The target was ribonuclease VapC from the Microgenomates group, a member of a family of bacterial toxins that cleave RNA. Its binding site was a largely helical surface mixing hydrophobic and polar side chains, with a short strand and loop running through it.

Target sequence: MKRYQFDSDVIIWHLRGNGQIRNYLETLPEIFISIITIGEVYQGVRNKIELQVAKRFVSKSIAYPVNSAISFQAINLIEKYTLSNGLLTMDAVIAATALETNRILVTGNIKHFKVIRGLKVVDWRDLIN

Starting binder, a 90-residue minibinder: DEDEDEDEDKDKQRKLWKIVIRLFIKLLKIFLKVLKKNGGSPEIIRKVKKVLRFFKKALKDDDIDKEEFQEAVDVFWDVVKEAIENIVDS

The two are predicted to dock like this:
């Protein structure tokens, strides 16, 4: 069984009522995300309806901490990729979590992550179809 | 030459730790906004504000060390976990 981690853009599509993403996520026994992703999801909420959907999603998800191991790995990624490739700090933490937990990162923003050596990344469009 | 390299590594490490602490501040501000809008517990709101002040003070510390950074990581996790649970339960 493949082990996934979901990026915030996937969850934002869920909030916006995308039926394909909703149906897929409902088939999963667990929805693993970084604690950072929860922050990004809440930041993206536009109204009370989306807030309620986000709260239900978060209650069913497994949120991984930004612990010492994740923090140090993210720092290594920032050092290596921020100046050379413009890696954003949040993306570094998300990538560090996937690397440290040996998970495949599911995202619509492949370009953000493909430069990171060792990180397995899949586009949600390829996964759902 | 070895001592000079070690000092440069420590300075670089401090800058990187502060980048992560700035991320923590950004996230706590997001969670604080949601707590206030969602009628979150005054106790949890006070805890988030206290941790925000602690992190802002840490950013001004030129001599932050590994133990202080690890404390920041632990403090962040504890308060964020409480904040998220309070948001979900509200």
């Amino acid at each position: 069984m493949k082990r996934y981690q979901f990026d915030s853009d996937v969850i934002i599509w869920h909030l916006r009522g995308n039926g394909q993403i909703r149906n897929y996520l409902e088939t999963l026994p667990e929805i693993f995300i970084s604690i950072i992703t929860i922050g990004e999801v809440y930041q993206g909420v536009r109204n009370k309806i989306e807030l309620q959907v986000a709260k239900r999603f978060v209650s069913k998800s497994i949120a991984y901490p930004v612990n010492s191991a994740i923090s140090f790995q993210a720092i290594n990624l920032i050092e290596k990729y921020t100046l050379s490739n413009g890696l954003l700090t949040m993306d570094a933490v998300i990538a560090a979590t996937a690397l440290e937990t040996n998970r495949i990162l599911v995202t619509g923003n492949i370009k953000h992550f493909k430069v990171i050596r060792g990180l397995k990344v899949v586009d949600w469009r390829d996964l759902i179809n | 030459d070895e001592d000079e390299d070690e000092d440069e590594d420590k300075d670089k490490q401090r800058k990187l730790w502060k980048i992560v602490i700035r991320l923590f501040i950004k996230l706590l501000k997001i969670f604080l906004k949601v707590l206030k809008k969602n009628g979150g517990s005054p106790e949890i709101i006070r805890k988030v504000k206290k941790v925000l002040r602690f992190f802002k003070k840490a950013l001004k510390d030129d001599d932050i060390d590994k133990e202080e950074f690890q404390e920041a990581v632990d403090v962040f996790w504890d308060v964020v976990k409480e904040a998220i649970e309070n948001i979900v339960d509200s």

The binder approached with helices 1 and 3, spanning the target from Tyr42 and Lys55, past Ile35, Ile36 and the Pro65 to Asn67 loop, to Phe72 and Ile75. All structures and effects on binding described here were computed, not measured. Each trial modified the reference, the best design up to that point.

Trial 1 made the changes F24R and V88Q. Binder Phe24 had rested on target Val66, and binder Val88 on target Val58 and Ser59. The variant ranked far lower, and no reliable bound structure emerged. Placing polar groups against nonpolar surfaces was probably costly, though neither change was tested alone.

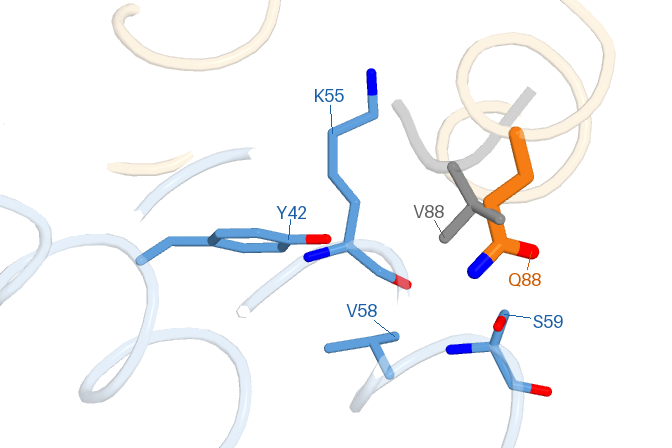
V88Q, laid onto the earlier pose near target Val58 and Ser59, with the old side chain gray, the new one orange and target residues blue. Only one of the repeated predictions is pictured each time, with dashes for its possible hydrogen bonds; a bond that most other predictions lack is treated as absent in the text.

Trial 2 combined K26R, I30V and V34E in helix 1. Lys26 had touched target Met90, Ile30 target Gly39, Tyr42 and Gln43, and Val34 that same tyrosine. Predicted affinity was much lower, and the binder could not be placed with confidence. A shorter side chain and a new charge may have weakened the nonpolar cover over Tyr42.

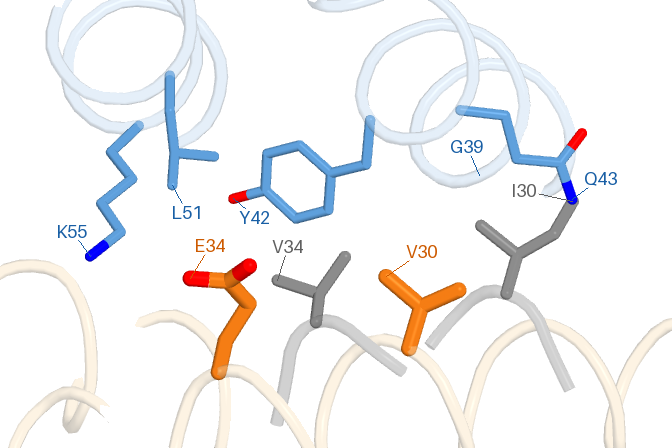
I30V and V34E beside target Gly39, Tyr42 and Gln43.

In trial 3, I30S replaced the same isoleucine, alongside K12N and W17Y. Lys12 had only grazed target Glu79, and Trp17 target Phe72 and Ile75. The modelled interaction became far weaker. Asn12 made no lasting contact, Tyr17 settled against Phe72 and Ile75, and Ser30 hydrogen-bonded to target Gln43. These gains may not have repaid the packing lost on target Gly39 and Tyr42.

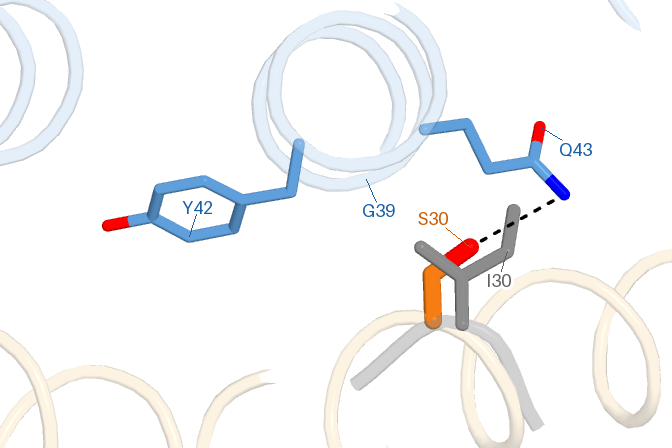
I30S with target Gly39, Tyr42 and Gln43.

Trial 4 introduced V20S, F31I and I84L. Val20 had met target Ile75, Phe31 target Ile38, Gly39 and Tyr42, and Ile84 target Ile35 and Ile38. This design underperformed badly in silico. With no dependable pose, one can only suspect that reshaping several hydrophobic contacts together spoiled the fit.

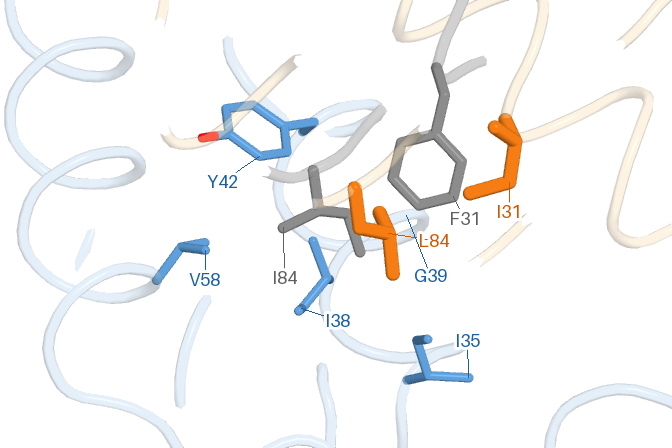
I84L and F31I near target Ile35, Ile38, Gly39 and Tyr42.

Trial 5 tried L16K, I30F and F31Y. Leu16 had lain against target Ile75, Ile78 and Glu79, while Ile30 and Phe31 shared target Gly39 and Tyr42. The variant ranked lower. Lys16 merely brushed target Phe72, Phe30 reached target Glu40 and Met90, and Tyr31 hydrogen-bonded to the target backbone at Ile35 and Gly39. The binder shifted, perhaps to fit the added bulk, and its Leu23 lost target Ile36, Thr89 and Met90.

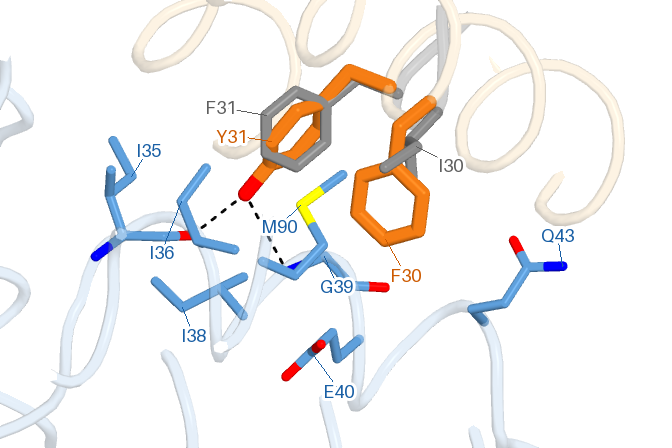
I30F and F31Y near target Ile35, Gly39, Glu40 and Met90, with the old binder laid onto the new pose.

Trial 6 paired L16M, at the leucine beside target Ile75, with L27F, where leucine had contacted target Ile36, Gly39 and Met90. The result was expected to be a much weaker binder. Met16 lost target Ile78, while Phe27 kept all its partners. The contacts hardly explain so large a drop, though the ring may have been too bulky.

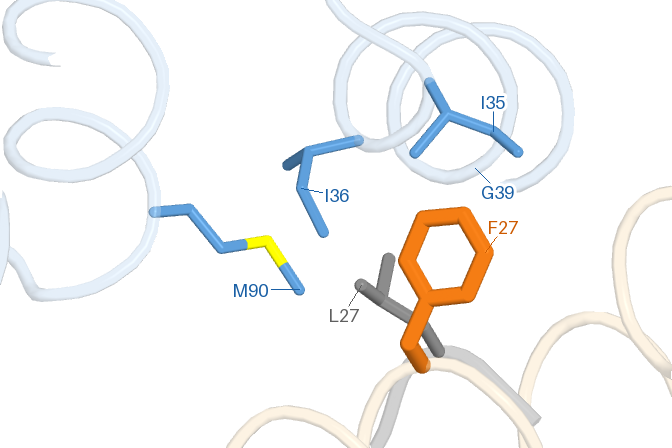
L27F against target Ile36, Gly39 and Met90.

Trial 7 tested F69W alone, enlarging a helix 3 ring that had sat on target Ser71, Phe72 and Ile75. Predicted affinity was about the same, and the starting design remained the reference. Trp69 hydrogen-bonded to Ser71 but left the other two, and binder Leu27 lost target Met90. The polar gain may have offset the lost packing.

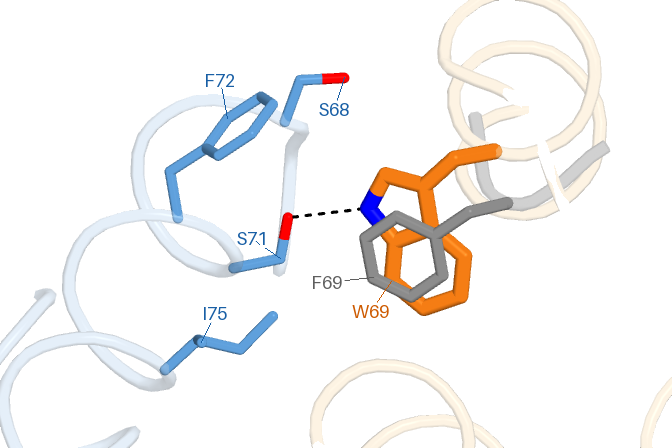
F69W beside target Ser71, Phe72 and Ile75.

Trial 8 made the single change W77N, where tryptophan had leaned on target Ile35 and Pro65. The modelled interaction grew stronger, and this design became the reference. Asn77 fitted against target Pro65 and Val66 and hydrogen-bonded to the backbone of Val66. Loops often leave backbone groups available, and a short amide probably suited this one better than a large ring.

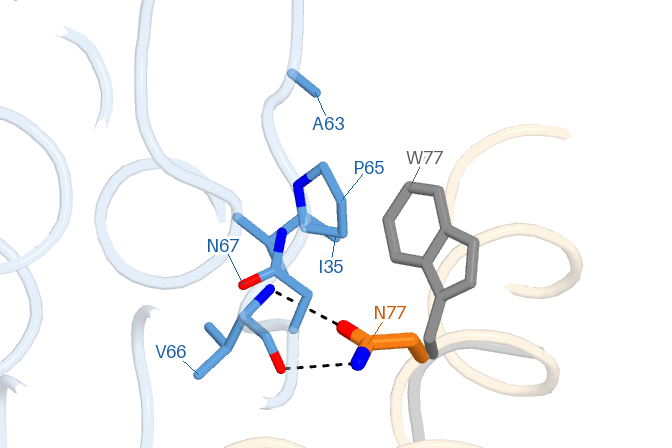
W77N near target Ile35, Pro65 and Val66.

Trial 9 reversed a charge in helix 2 with K56E, at a lysine that had no persistent target contact. The ranking barely moved, so the change was not kept. Glu56 found no partner either, the likely reason it mattered so little.

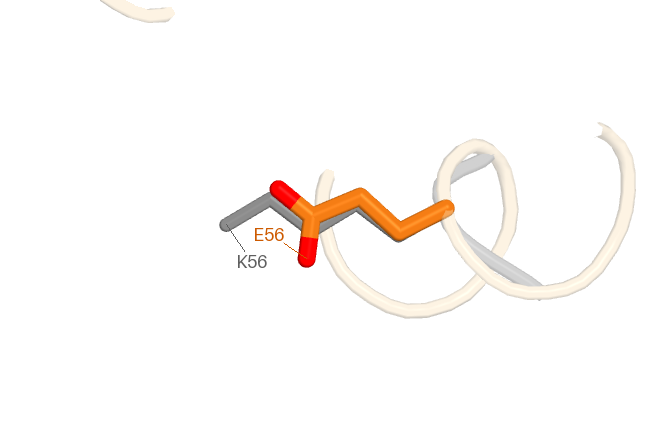
K56E, with no target residue near enough to draw.

Trial 10 brought together F31A, F69T and Q70H. The phenylalanines had covered the patches around target Tyr42 and Phe72, respectively, and Gln70 had hydrogen-bonded to target Ser68. Predicted affinity fell steeply. His70 preserved that bond, but Ala31 and Thr69 lost hold of the target, and packing by binder Leu16, Leu23 and Lys66 thinned. The small side chains probably could not fill the space the rings left.

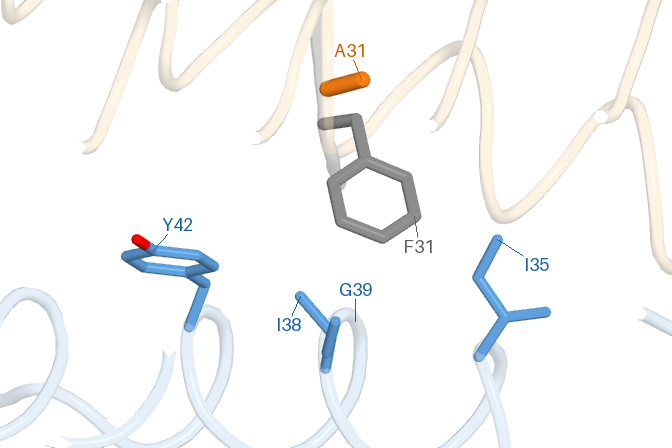
F31A facing target Ile38, Gly39 and Tyr42.

Trial 11 applied I30T and V34Q. In the reference, Ile30 touched target Gly39 and Gln43, and Val34 target Tyr42. The variant ranked much lower. Both new residues met Tyr42, and Thr30 also met Gln43. Binder Asn38 gained a hydrogen bond to target Lys55, but packing elsewhere on target Ile36, Lys55 and Ser59 was lost, suggesting a disturbance beyond the changed positions.

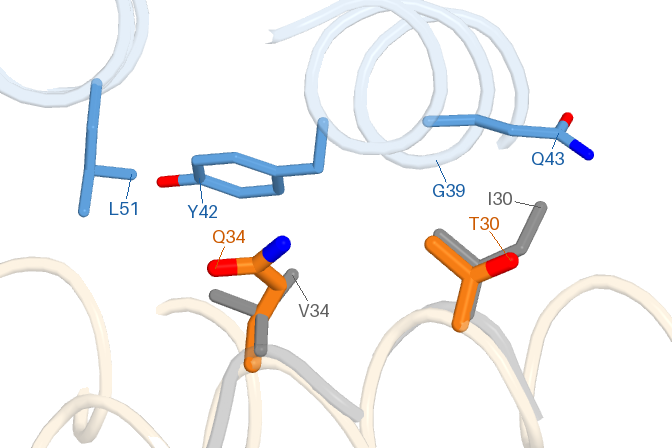
I30T and V34Q around target Tyr42 and Gln43.

Trial 12 examined L23H, at a leucine nestled among target Ile36, Thr89, Met90 and Val93. It underperformed the reference in silico. His23 held only Thr89 and Met90, and despite some gains elsewhere, binder Phe24 and Phe76 lost target Val66. A flat, polar ring seemed a poor match for this mostly hydrophobic pocket.

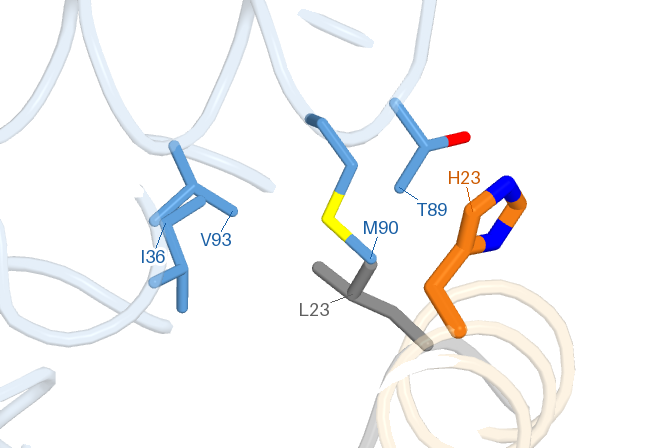
L23H among target Ile36, Thr89, Met90 and Val93.

Trial 13 isolated K12N, at a lysine that now formed a salt bridge with target Glu79. The modelled interaction was essentially unchanged, and the reference stood. Asn12 hydrogen-bonded to Glu79, apparently an adequate substitute. This suggested that the drop in trial 3 owed more to its other changes.

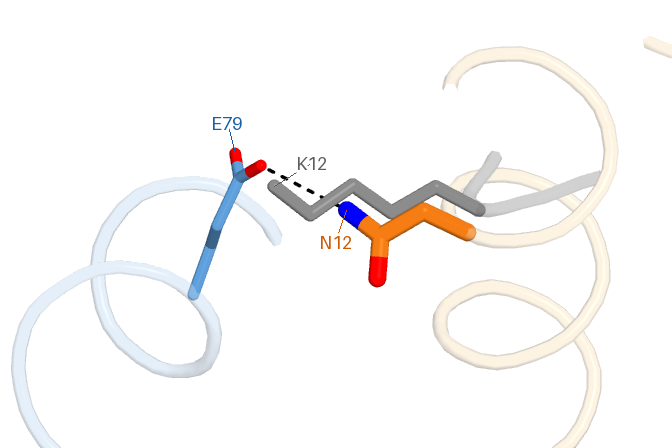
K12N next to target Glu79.

Trial 14 combined L16E, F69Y and V80T. Leu16 had contacted target Ile75 and Ile78, Phe69 target Ser71, Phe72 and Ile75, and Val80 target Ile35. The design ranked about level and was not carried forward. Glu16 retained Ile75 but sat near the like charge of target Glu79, Tyr69 hydrogen-bonded to Ser71, and Thr80 retained Ile35. Either each change was tolerated or their effects cancelled.

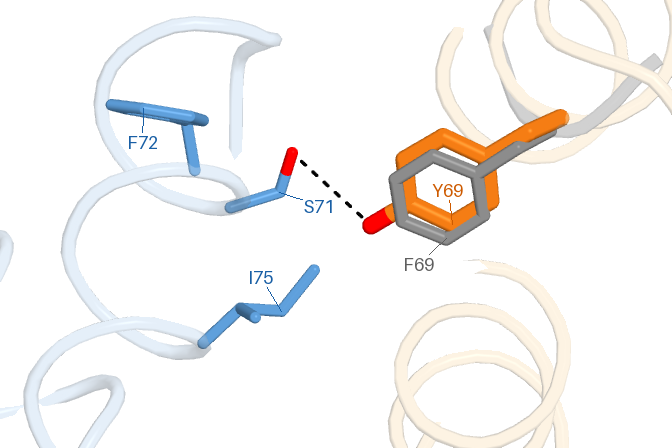
F69Y with target Ser71, Phe72 and Ile75.

Trial 15 used V73Y to enlarge a residue that had touched only target Asn67. Predicted affinity dropped sharply. Tyr73 spread over target Val66, Asn67, Ser68 and Ser71, hydrogen-bonding to Ser71, but binder Leu16, Ile19 and Val20 lost target Ile78, Thr89 and Ile75, respectively. The ring probably won its local contacts by propping helix 1 away.

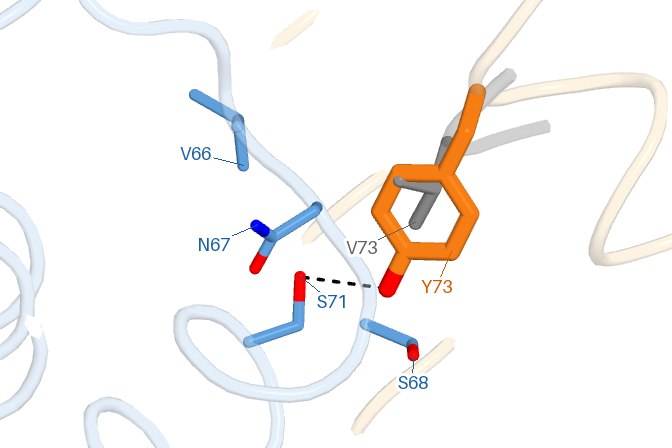
V73Y along target Val66, Asn67, Ser68 and Ser71.

Trial 16 joined L27T with I30T. Leu27 had rested on target Ile36 and Met90, and Ile30 on target Gly39 and Gln43. The pair outperformed the reference in silico, and both were carried forward. Thr27 kept Ile36, Thr30 met target Tyr42 and Gln43, and binder Phe76 moved from target Val66 to Ile36, although binder Ile87 lost a backbone hydrogen bond to target Lys55. A smaller residue at 27 may have eased the fit, consistent with trial 6. Since I30T also appeared in trial 11, the loss there more likely involved V34Q.

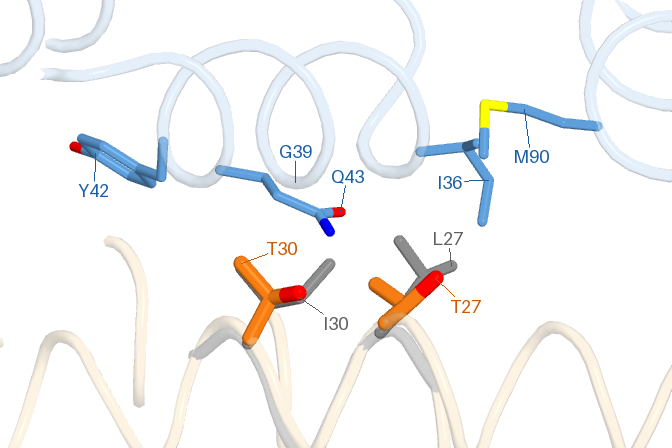
I30T and L27T near target Ile36, Tyr42, Gln43 and Met90.

Trial 17 altered helix 3 with Q70L, V73I and K81L. Gln70 had hydrogen-bonded to target Ser68, Val73 had touched target Asn67, and Lys81 had lacked a stable partner. Expected to be a stronger binder, this design became the reference. Leu70 lay on target Phe72, Ile73 reached target Asn67, Ser68 and Ser71, and Leu81 skimmed target Ile35 and Ala63. Modest additions of nonpolar surface plausibly filled gaps without the bulk of tyrosine at 73, though no single change can take the credit.

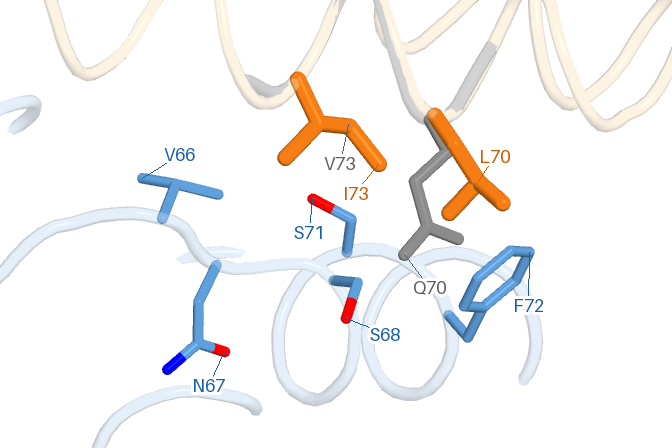
V73I and Q70L beside target Asn67, Ser68, Ser71 and Phe72.

Trial 18 tested K26R with K66H. Lys26 had lightly brushed target Glu40, Gln43 and Met90, and Lys66 had lain against target Phe72. Predicted affinity held roughly steady, and neither change was adopted. Arg26 formed a salt bridge with Glu40, while His66 kept Phe72. The bridge may have only repaid the cost of taking its charges out of water.

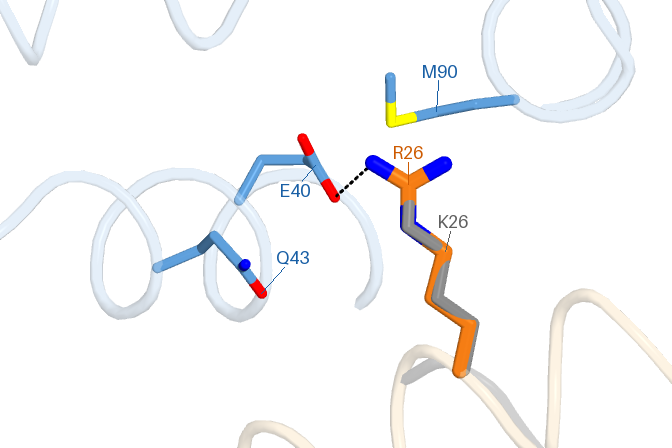
K26R near target Glu40, Gln43 and Met90.

Trial 19 repeated K26R at that loosely engaged lysine and added D9E, where aspartate had made no regular target contact. The variant ranked about even with the reference, which was retained. Glu9 stayed unengaged and Arg26 again paired with target Glu40, supporting the inference that this bridge added little.

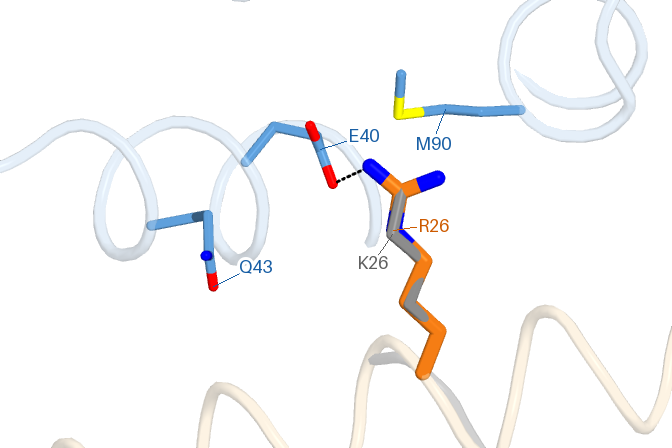
K26R with target Glu40, Gln43 and Met90 alongside.

The best design overall came from trial 17 and carried L27T, I30T, Q70L, V73I, W77N and K81L. It ranked far higher than the start, and its interface was predicted with confidence.

Final sequence: DEDEDEDEDKDKQRKLWKIVIRLFIKTLKTFLKVLKKNGGSPEIIRKVKKVLRFFKKALKDDDIDKEEFLEAIDVFNDVVLEAIENIVDS

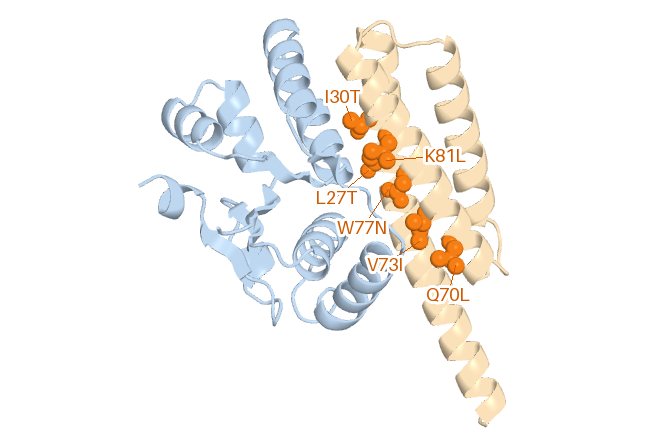
The whole final complex, with the target pale blue, the binder pale orange and side chains that differ from the start as orange spheres.

Against this target, the predictions favored a largely hydrophobic two-helix face with closely matched side-chain sizes. On binder helix 1, that meant leucine at 23 in the pocket by target Ile36 and Met90. Combined changes also supported keeping Val20 on target Ile75, Phe31 and Val34 on target Tyr42, and a pair of threonines at 27 and 30.

On helix 3, the predictions favored asparagine at 77 for the backbone of target Val66, an aromatic ring at 69 near target Ser71, and the aliphatic set of Leu70, Ile73 and Leu81. Binder Phe76, Val80, Ile84, Ile87 and Val88 continued the packing across target Ile35, Ile38, Tyr42 and Val58. Salt bridges from binder positions 12 and 26 made little computed difference. The predictions argued against histidine at 23, a large ring at 73 and probably at 27, and combinations that stripped nonpolar cover from target Tyr42 or Phe72. They rewarded new contacts only when the rest of the interface stayed largely seated.